# Side chain by side chain: a minibinder for a Chitinophaga sigma factor

The target was an RNA polymerase sigma-70 factor of the ECF subfamily, from Chitinophaga.

Target sequence: MQDDLYTEKAMLTRIADGDEHAFTQFFRAISPWMGHVVRKVVKQEDAVHEVLQEFFIKLWLHRDKLPAVEQLNAYLKRMALNECFTWLNRQALLQQRQADIRNAGLTTTNDTEANLSYRETQRIIATAVSALPTQRRQIFEMSRQEGLNATEIANKLKLSPSYVRNTISAALQYIREQLKLAGKL

Starting binder sequence: MSPLAQALLDVLLRALAEGESVEEIVAAAQRLAREGSVSDDDANEIFFRVIERLADMDDDEEEEQ

All structures and binding effects described here were computed, not measured.

## The binder's helices and loops

In round 1, the Asn44 to Tyr variant was predicted to bind less tightly than the starting binder, which remained the working design. Asn44, in the binder's third helix, had rested against the target's Phe85. With tyrosine, the binder could not be placed reliably, perhaps because the larger, less polar side chain fitted poorly there.

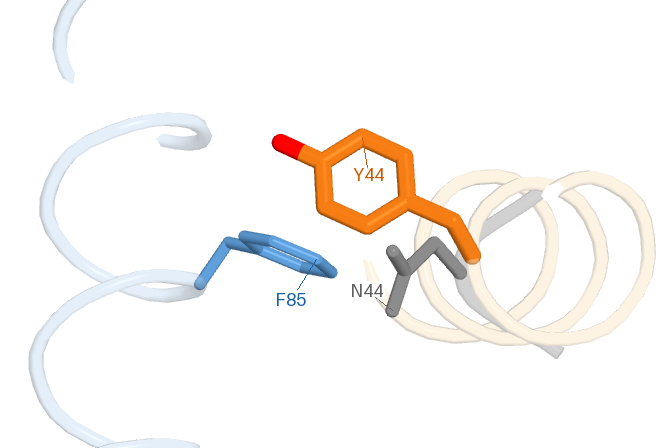
Asn44 to Tyr, overlaid on the earlier pose, with the old side chain in gray, the new one in orange and target Phe85 in blue. Only one of the repeated predictions is pictured each time, with dashes for its possible hydrogen bonds; a bond that most other predictions lack is treated as absent in the text.

After round 2 changed Val11 to Glu in the first helix, binding was expected to loosen. Valine had nestled against the target's Ile175 and Arg176, whereas the variant had no convincing binding arrangement. Even with an arginine nearby, partly burying a charge was probably costly. Val11 stayed.

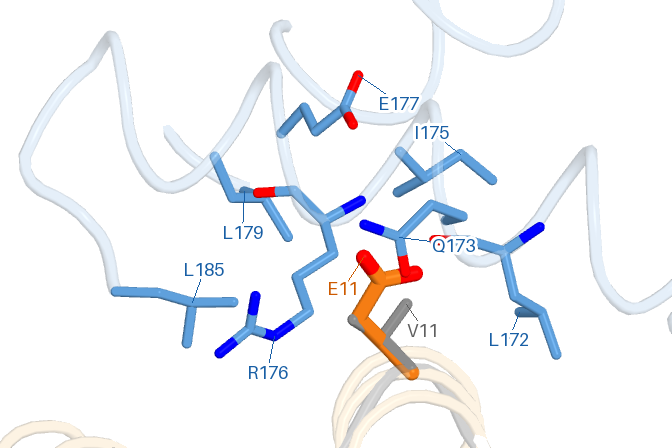
Val11 to Glu, overlaid on the earlier pose, with target residues including Leu172, Ile175, Arg176 and Leu179.

Round 3, Gly36 to Leu in the loop after the second helix, had an unfavorable predicted effect on binding. Glycine had only grazed the target's Ala114, Ser117 and Tyr118, yet leucine left the modelled complex uncertain. The turn may need glycine's small size or backbone freedom, and Gly36 was retained.

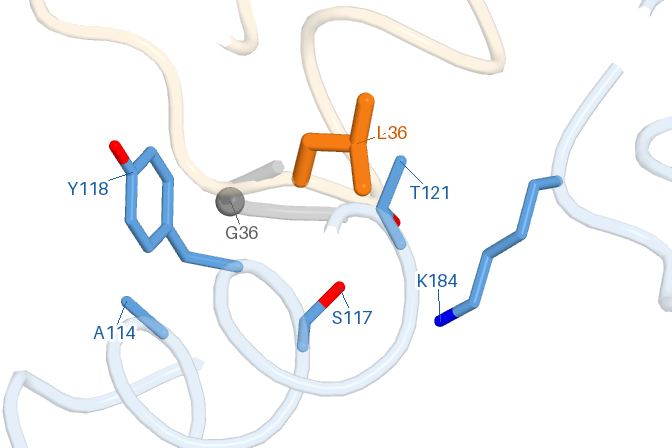
Gly36 to Leu, overlaid on the earlier pose, with target residues including Ala114, Ser117 and Tyr118.

The Glu63 to Asp variant of round 4 was predicted to bind about as well as the working design and was not kept. Neither acid made a lasting contact from the binder's tail, which plausibly explains the indifference. Elsewhere, binder Ala28 lost touch with target Leu185 at no evident cost.

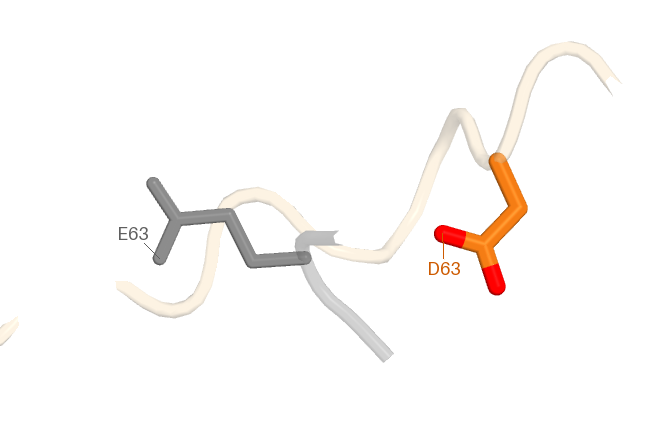
Glu63 to Asp, with the old binder overlaid on the new pose and no target residue close enough to draw.

After Leu4 to Ser in round 5, the binder was expected to hold much as before, so the working design was unchanged. In the first helix, leucine had lain against the target's Tyr118, Thr121 and Gln122, while serine merely brushed Gln122 and Ile125.

Binder Leu12 and Ala28 also parted from target Leu185, and binder Glu18 lost its hydrogen bond to target Ser169. A new salt bridge from binder Asp59 to target Lys40 may have compensated in part.

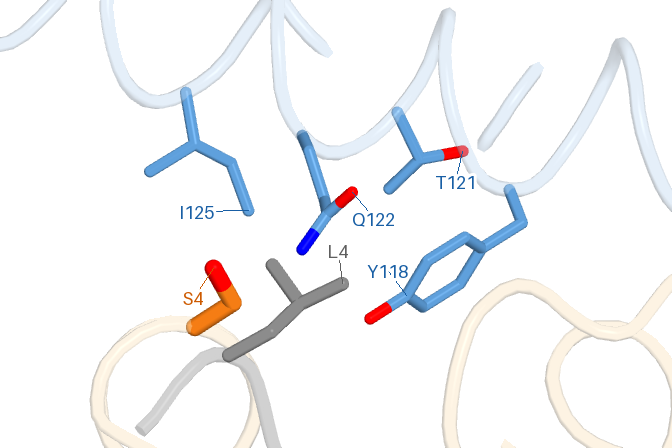
Leu4 to Ser, with target Tyr118, Thr121, Gln122 and Ile125.

## Around the target's Phe85

For round 6, Phe48 to Ile in the third helix, the computed effect on binding was unfavorable. The aromatic ring had spanned the target's Arg78, Leu81, Asn82 and Phe85, and without it no dependable placement emerged. A shorter, branched side chain probably could not cover that surface, despite also being hydrophobic. Phe48 stayed.

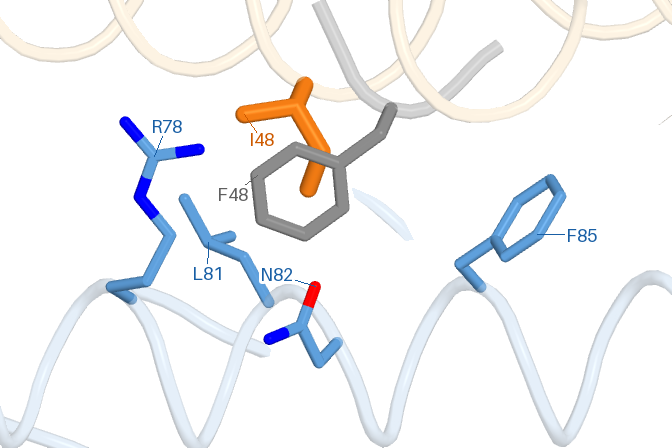
Phe48 to Ile, with target Arg78, Leu81, Asn82 and Phe85.

Round 7's Asn44 to Met variant was predicted to bind less tightly than the working design and was dropped. Asparagine's contact with target Phe85 gave way to an uncertain complex. Since flexible methionine and aromatic tyrosine both fared worse, this position seemed to prefer something compact and polar.

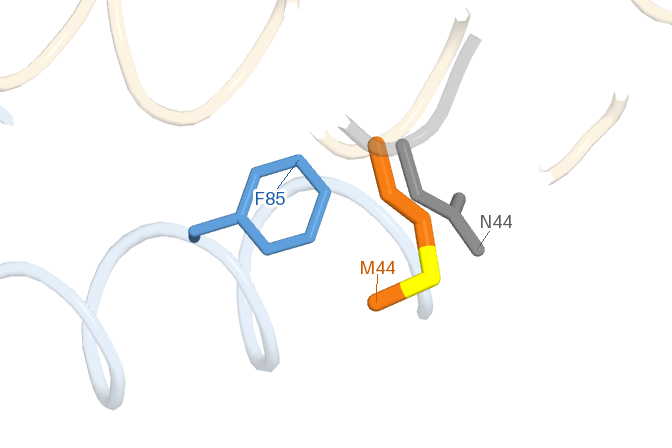
Asn44 to Met, beside target Phe85.

## Polar contacts across the interface

After Glu18 to His in round 8, the binder was expected to bind more loosely. Glutamate, late in the first helix, had formed a hydrogen bond with target Ser169, but the histidine variant could not be positioned with confidence. Losing either that bond or the negative charge may have mattered. Glu18 was kept.

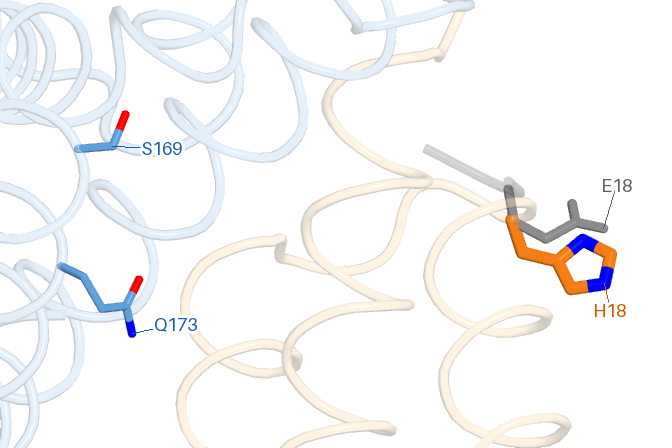
Glu18 to His, with target Ser169 and Gln173.

Round 9 changed Gln30 to Leu in the second helix, with an unfavorable predicted effect on binding. Glutamine had donated a hydrogen bond to the backbone of target Leu88. A leucine side chain cannot do that, which may explain why the variant had no well-defined fit. Gln30 remained.

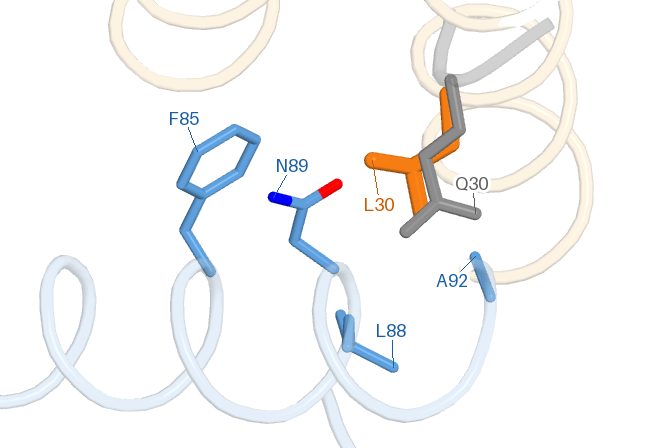
Gln30 to Leu, with target Phe85, Leu88, Asn89 and Ala92.

The Ser37 to Tyr variant of round 10 was predicted to bind more weakly than the working design and was set aside. From the loop beside binder Gly36, serine had hydrogen-bonded to the target's Ser117 and Thr121. Tyrosine gave no trustworthy arrangement, probably because it carries its hydroxyl much farther out, on a bulky ring.

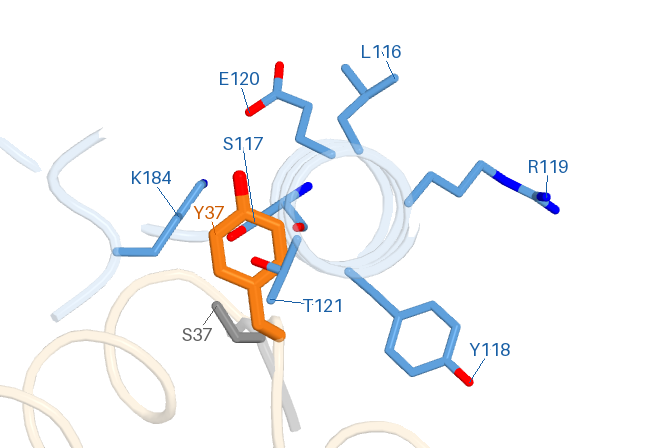
Ser37 to Tyr, overlaid on the earlier pose, with target residues including Ser117, Tyr118 and Thr121.

## Along the binder's first helix

After Arg14 to Asp in round 11, the binder was expected to bind far more tightly, and this variant became the working design. Arginine had leaned on the target's Ser169 and Leu172. Aspartate preserved those contacts and added a hydrogen bond to Ser169. Because this helix also faced the target's Arg144 and Arg176, exchanging a positive charge for a negative one plausibly relieved repulsion.

Farther away, binder Leu32 gained contact with target Lys184, and binder Glu35 added a hydrogen bond to target Ser117. Binder Leu4 drew away from target Gln122, as did binder Leu12 and Ala28 from target Leu185.

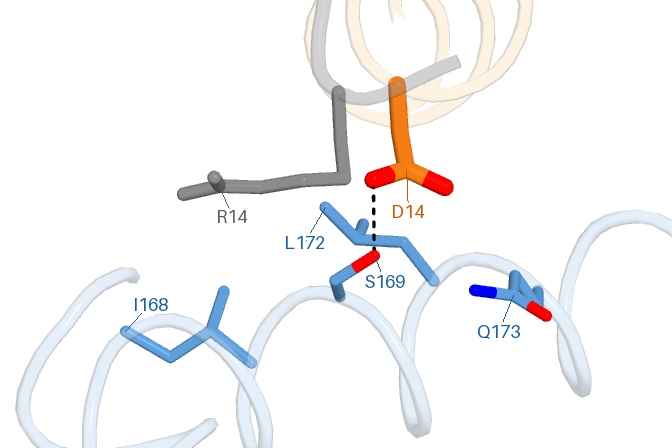
Arg14 to Asp, with target Ile168, Ser169, Leu172 and Gln173.

Round 12, Ala7 to Ile on the new Asp14 design, was neutral for predicted binding and was not carried forward. Alanine had skimmed the target's Ile125 and Arg144, and isoleucine made fuller contact with Ile125. However, the neighboring binder Leu8 lost contact with target Thr121, possibly cancelling the gain.

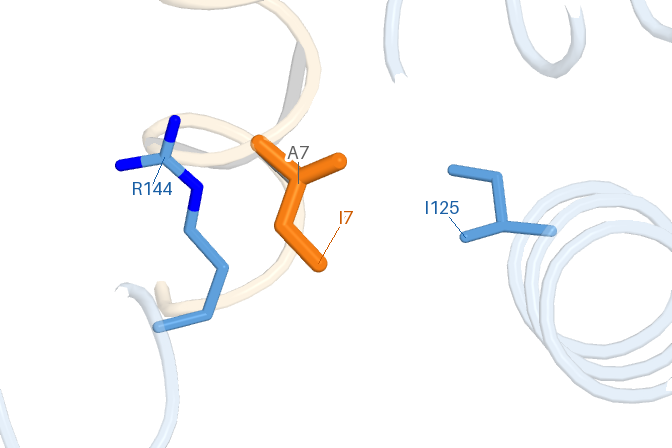
Ala7 to Ile, with target Ile125 and Arg144.

## Along the binder's second helix

In round 13, the Glu23 to Leu variant was predicted to bind about as well as the working design, which kept Glu23. Leucine settled against target Leu88, which glutamate had scarcely reached, while binder Ile51 separated from target Leu81. Hydrophobic contact seemed to have shifted without much net gain.

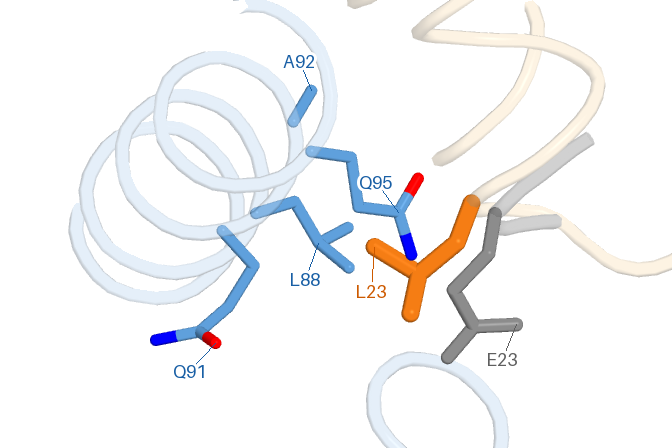
Glu23 to Leu, with target Leu88, Gln91, Ala92 and Gln95.

After Leu32 to Arg in round 14, binding was expected to be far weaker, and the substitution was discarded. Leucine had sat against Lys184 and Leu185 at the end of the target chain. Arginine left no credible placement, plausibly because it put a positive charge beside a lysine while removing a hydrophobic partner for Leu185.

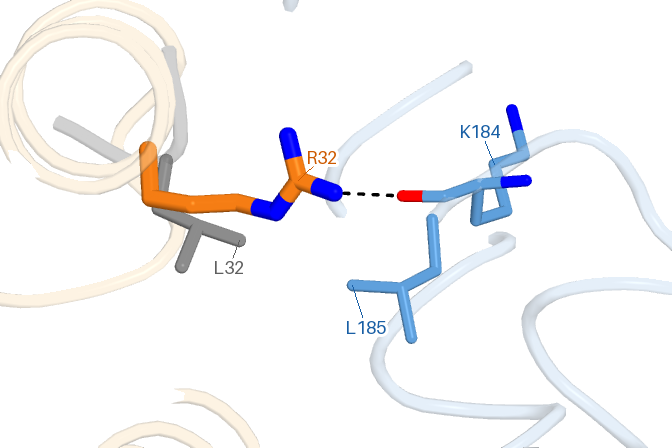
Leu32 to Arg, with target Lys184 and Leu185.

## Around the target's Asn89, Ile125, Leu81 and Asp100

For round 15, Phe47 to Lys in the third helix, the predicted effect on binding was favorable, and Lys47 joined Asp14 in the working design. Phenylalanine had touched the target's Phe85, Leu88 and Asn89. Lysine still lay against Phe85 and now hydrogen-bonded to Asn89, suggesting that a hydrocarbon stem with a polar tip suited this mixed surface.

The binder's Glu23 and Val26 picked up contact with target Leu88, which position 47 had left. Binder Leu12 regained target Leu185, while binder Glu52 eased off target Leu81.

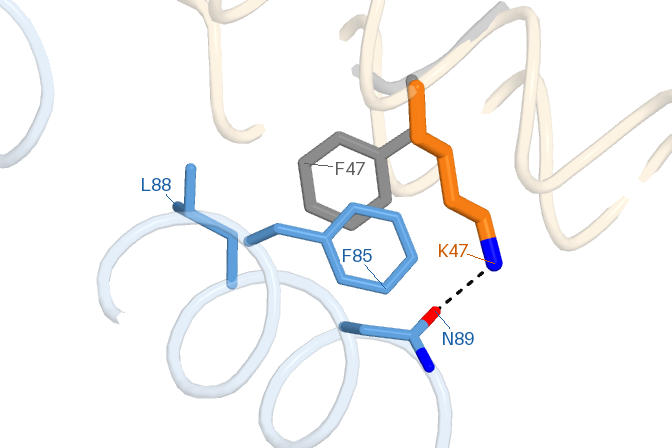
Phe47 to Lys, with target Phe85, Leu88 and Asn89.

The Ala7 to Thr variant of round 16 was predicted to roughly match the working design in binding and was not adopted. Like isoleucine, threonine reached from the first helix to target Ile125 more fully than alanine had, and binder Leu8 again lost target Thr121, suggesting the same trade-off. Binder Asp10 gained contact with target Leu172, but target Leu185 lost its contact with binder Leu12 and its backbone hydrogen bond to binder Arg31.

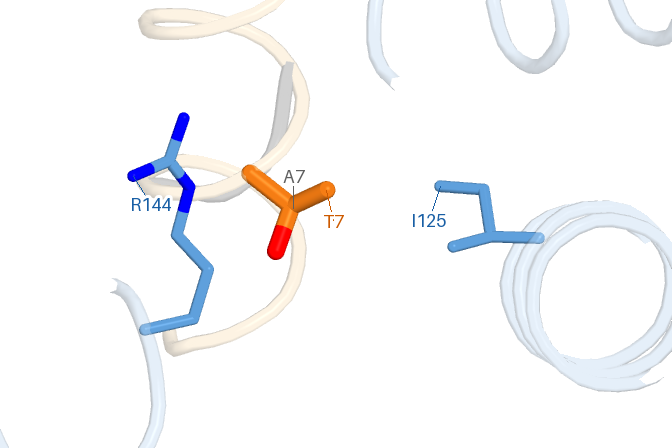
Ala7 to Thr, with target Ile125 and Arg144.

After Glu52 to Thr in round 17, the binder was expected to bind as before, so Glu52 stayed. Both side chains only skirted target Leu81 from the third helix, and no other contacts changed. The position appeared peripheral in this design.

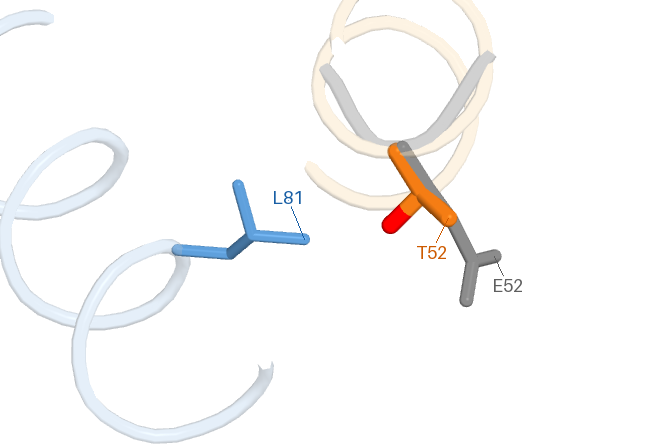
Glu52 to Thr, beside target Leu81.

Round 18, Arg34 to Lys in the second helix, had a neutral computed effect on binding and was not kept. Lysine preserved the contact with target Gln96, the salt bridge to target Asp100 and the backbone hydrogen bond to target Thr109, which may have been enough. It gave up arginine's packing and hydrogen bonding with target Thr107.

Binder Gln30 traded contact with target Ala92 for a hydrogen bond to target Gln96, and binder Leu12 slipped off target Leu185.

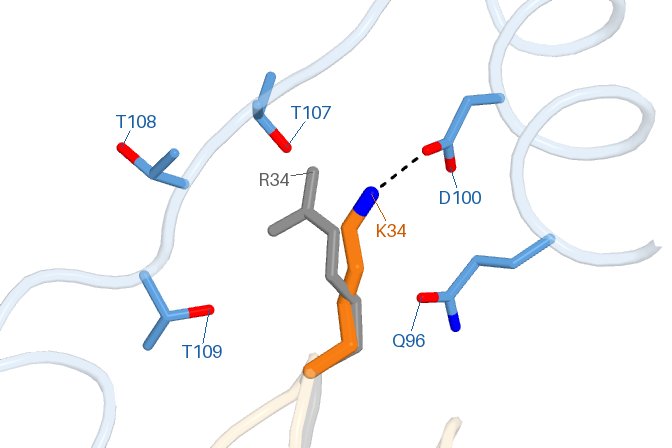
Arg34 to Lys, with target Gln96, Asp100, Thr107, Thr108 and Thr109.

## The whole interface

The best design overall carried Arg14 to Asp and Phe47 to Lys. It was predicted to bind far better than the start, with a confidently modelled interface.

Final binder sequence: MSPLAQALLDVLLDALAEGESVEEIVAAAQRLAREGSVSDDDANEIKFRVIERLADMDDDEEEEQ

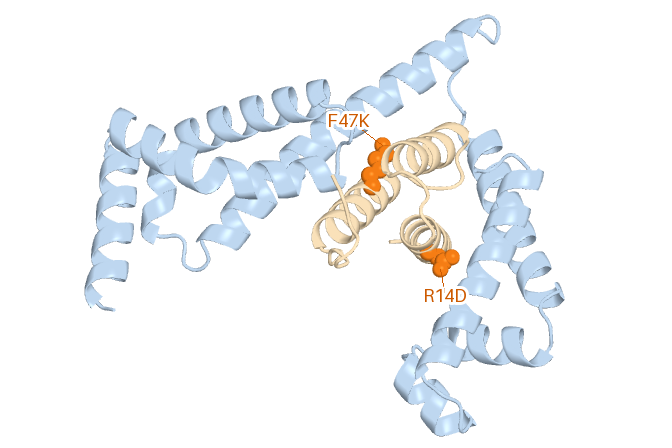
The final complex, with the target in pale blue, the binder in pale orange and the substituted side chains, Asp14 and Lys47, as orange spheres.

On the binder's first helix, the predictions favored a hydrophobic contact surrounded by acids. Val11 met the target's Ile175 and Arg176, while binder Asp10 and the nearby loop's Glu20 paired with target Arg144 and Arg176, respectively. Aspartate at position 14 gave the largest predicted gain, and glutamate was preferred to histidine at 18.

On the second helix and the following loop, they favored hydrophobic Leu32 against the end of the target chain, glutamine over leucine at 30, and small residues at 36 and 37, where serine hydrogen-bonded to target Ser117 and Thr121. Either arginine or lysine served at 34, opposite target Asp100. On the third helix, the surface around target Phe85 was best matched by aromatic Phe48, compact and polar Asn44, and Lys47 reaching to target Asn89.

The predictions argued against glutamate at binder position 11, isoleucine at 48, extra bulk at 36, 37 or 44, and especially arginine at 32. Positions 4, 7, 23, 52 and 63 tolerated the substitutions tried without benefiting. Overall, adding hydrophobic bulk brought no predicted gain, whereas both favorable substitutions kept some existing packing and added a hydrogen bond to a polar target neighbor.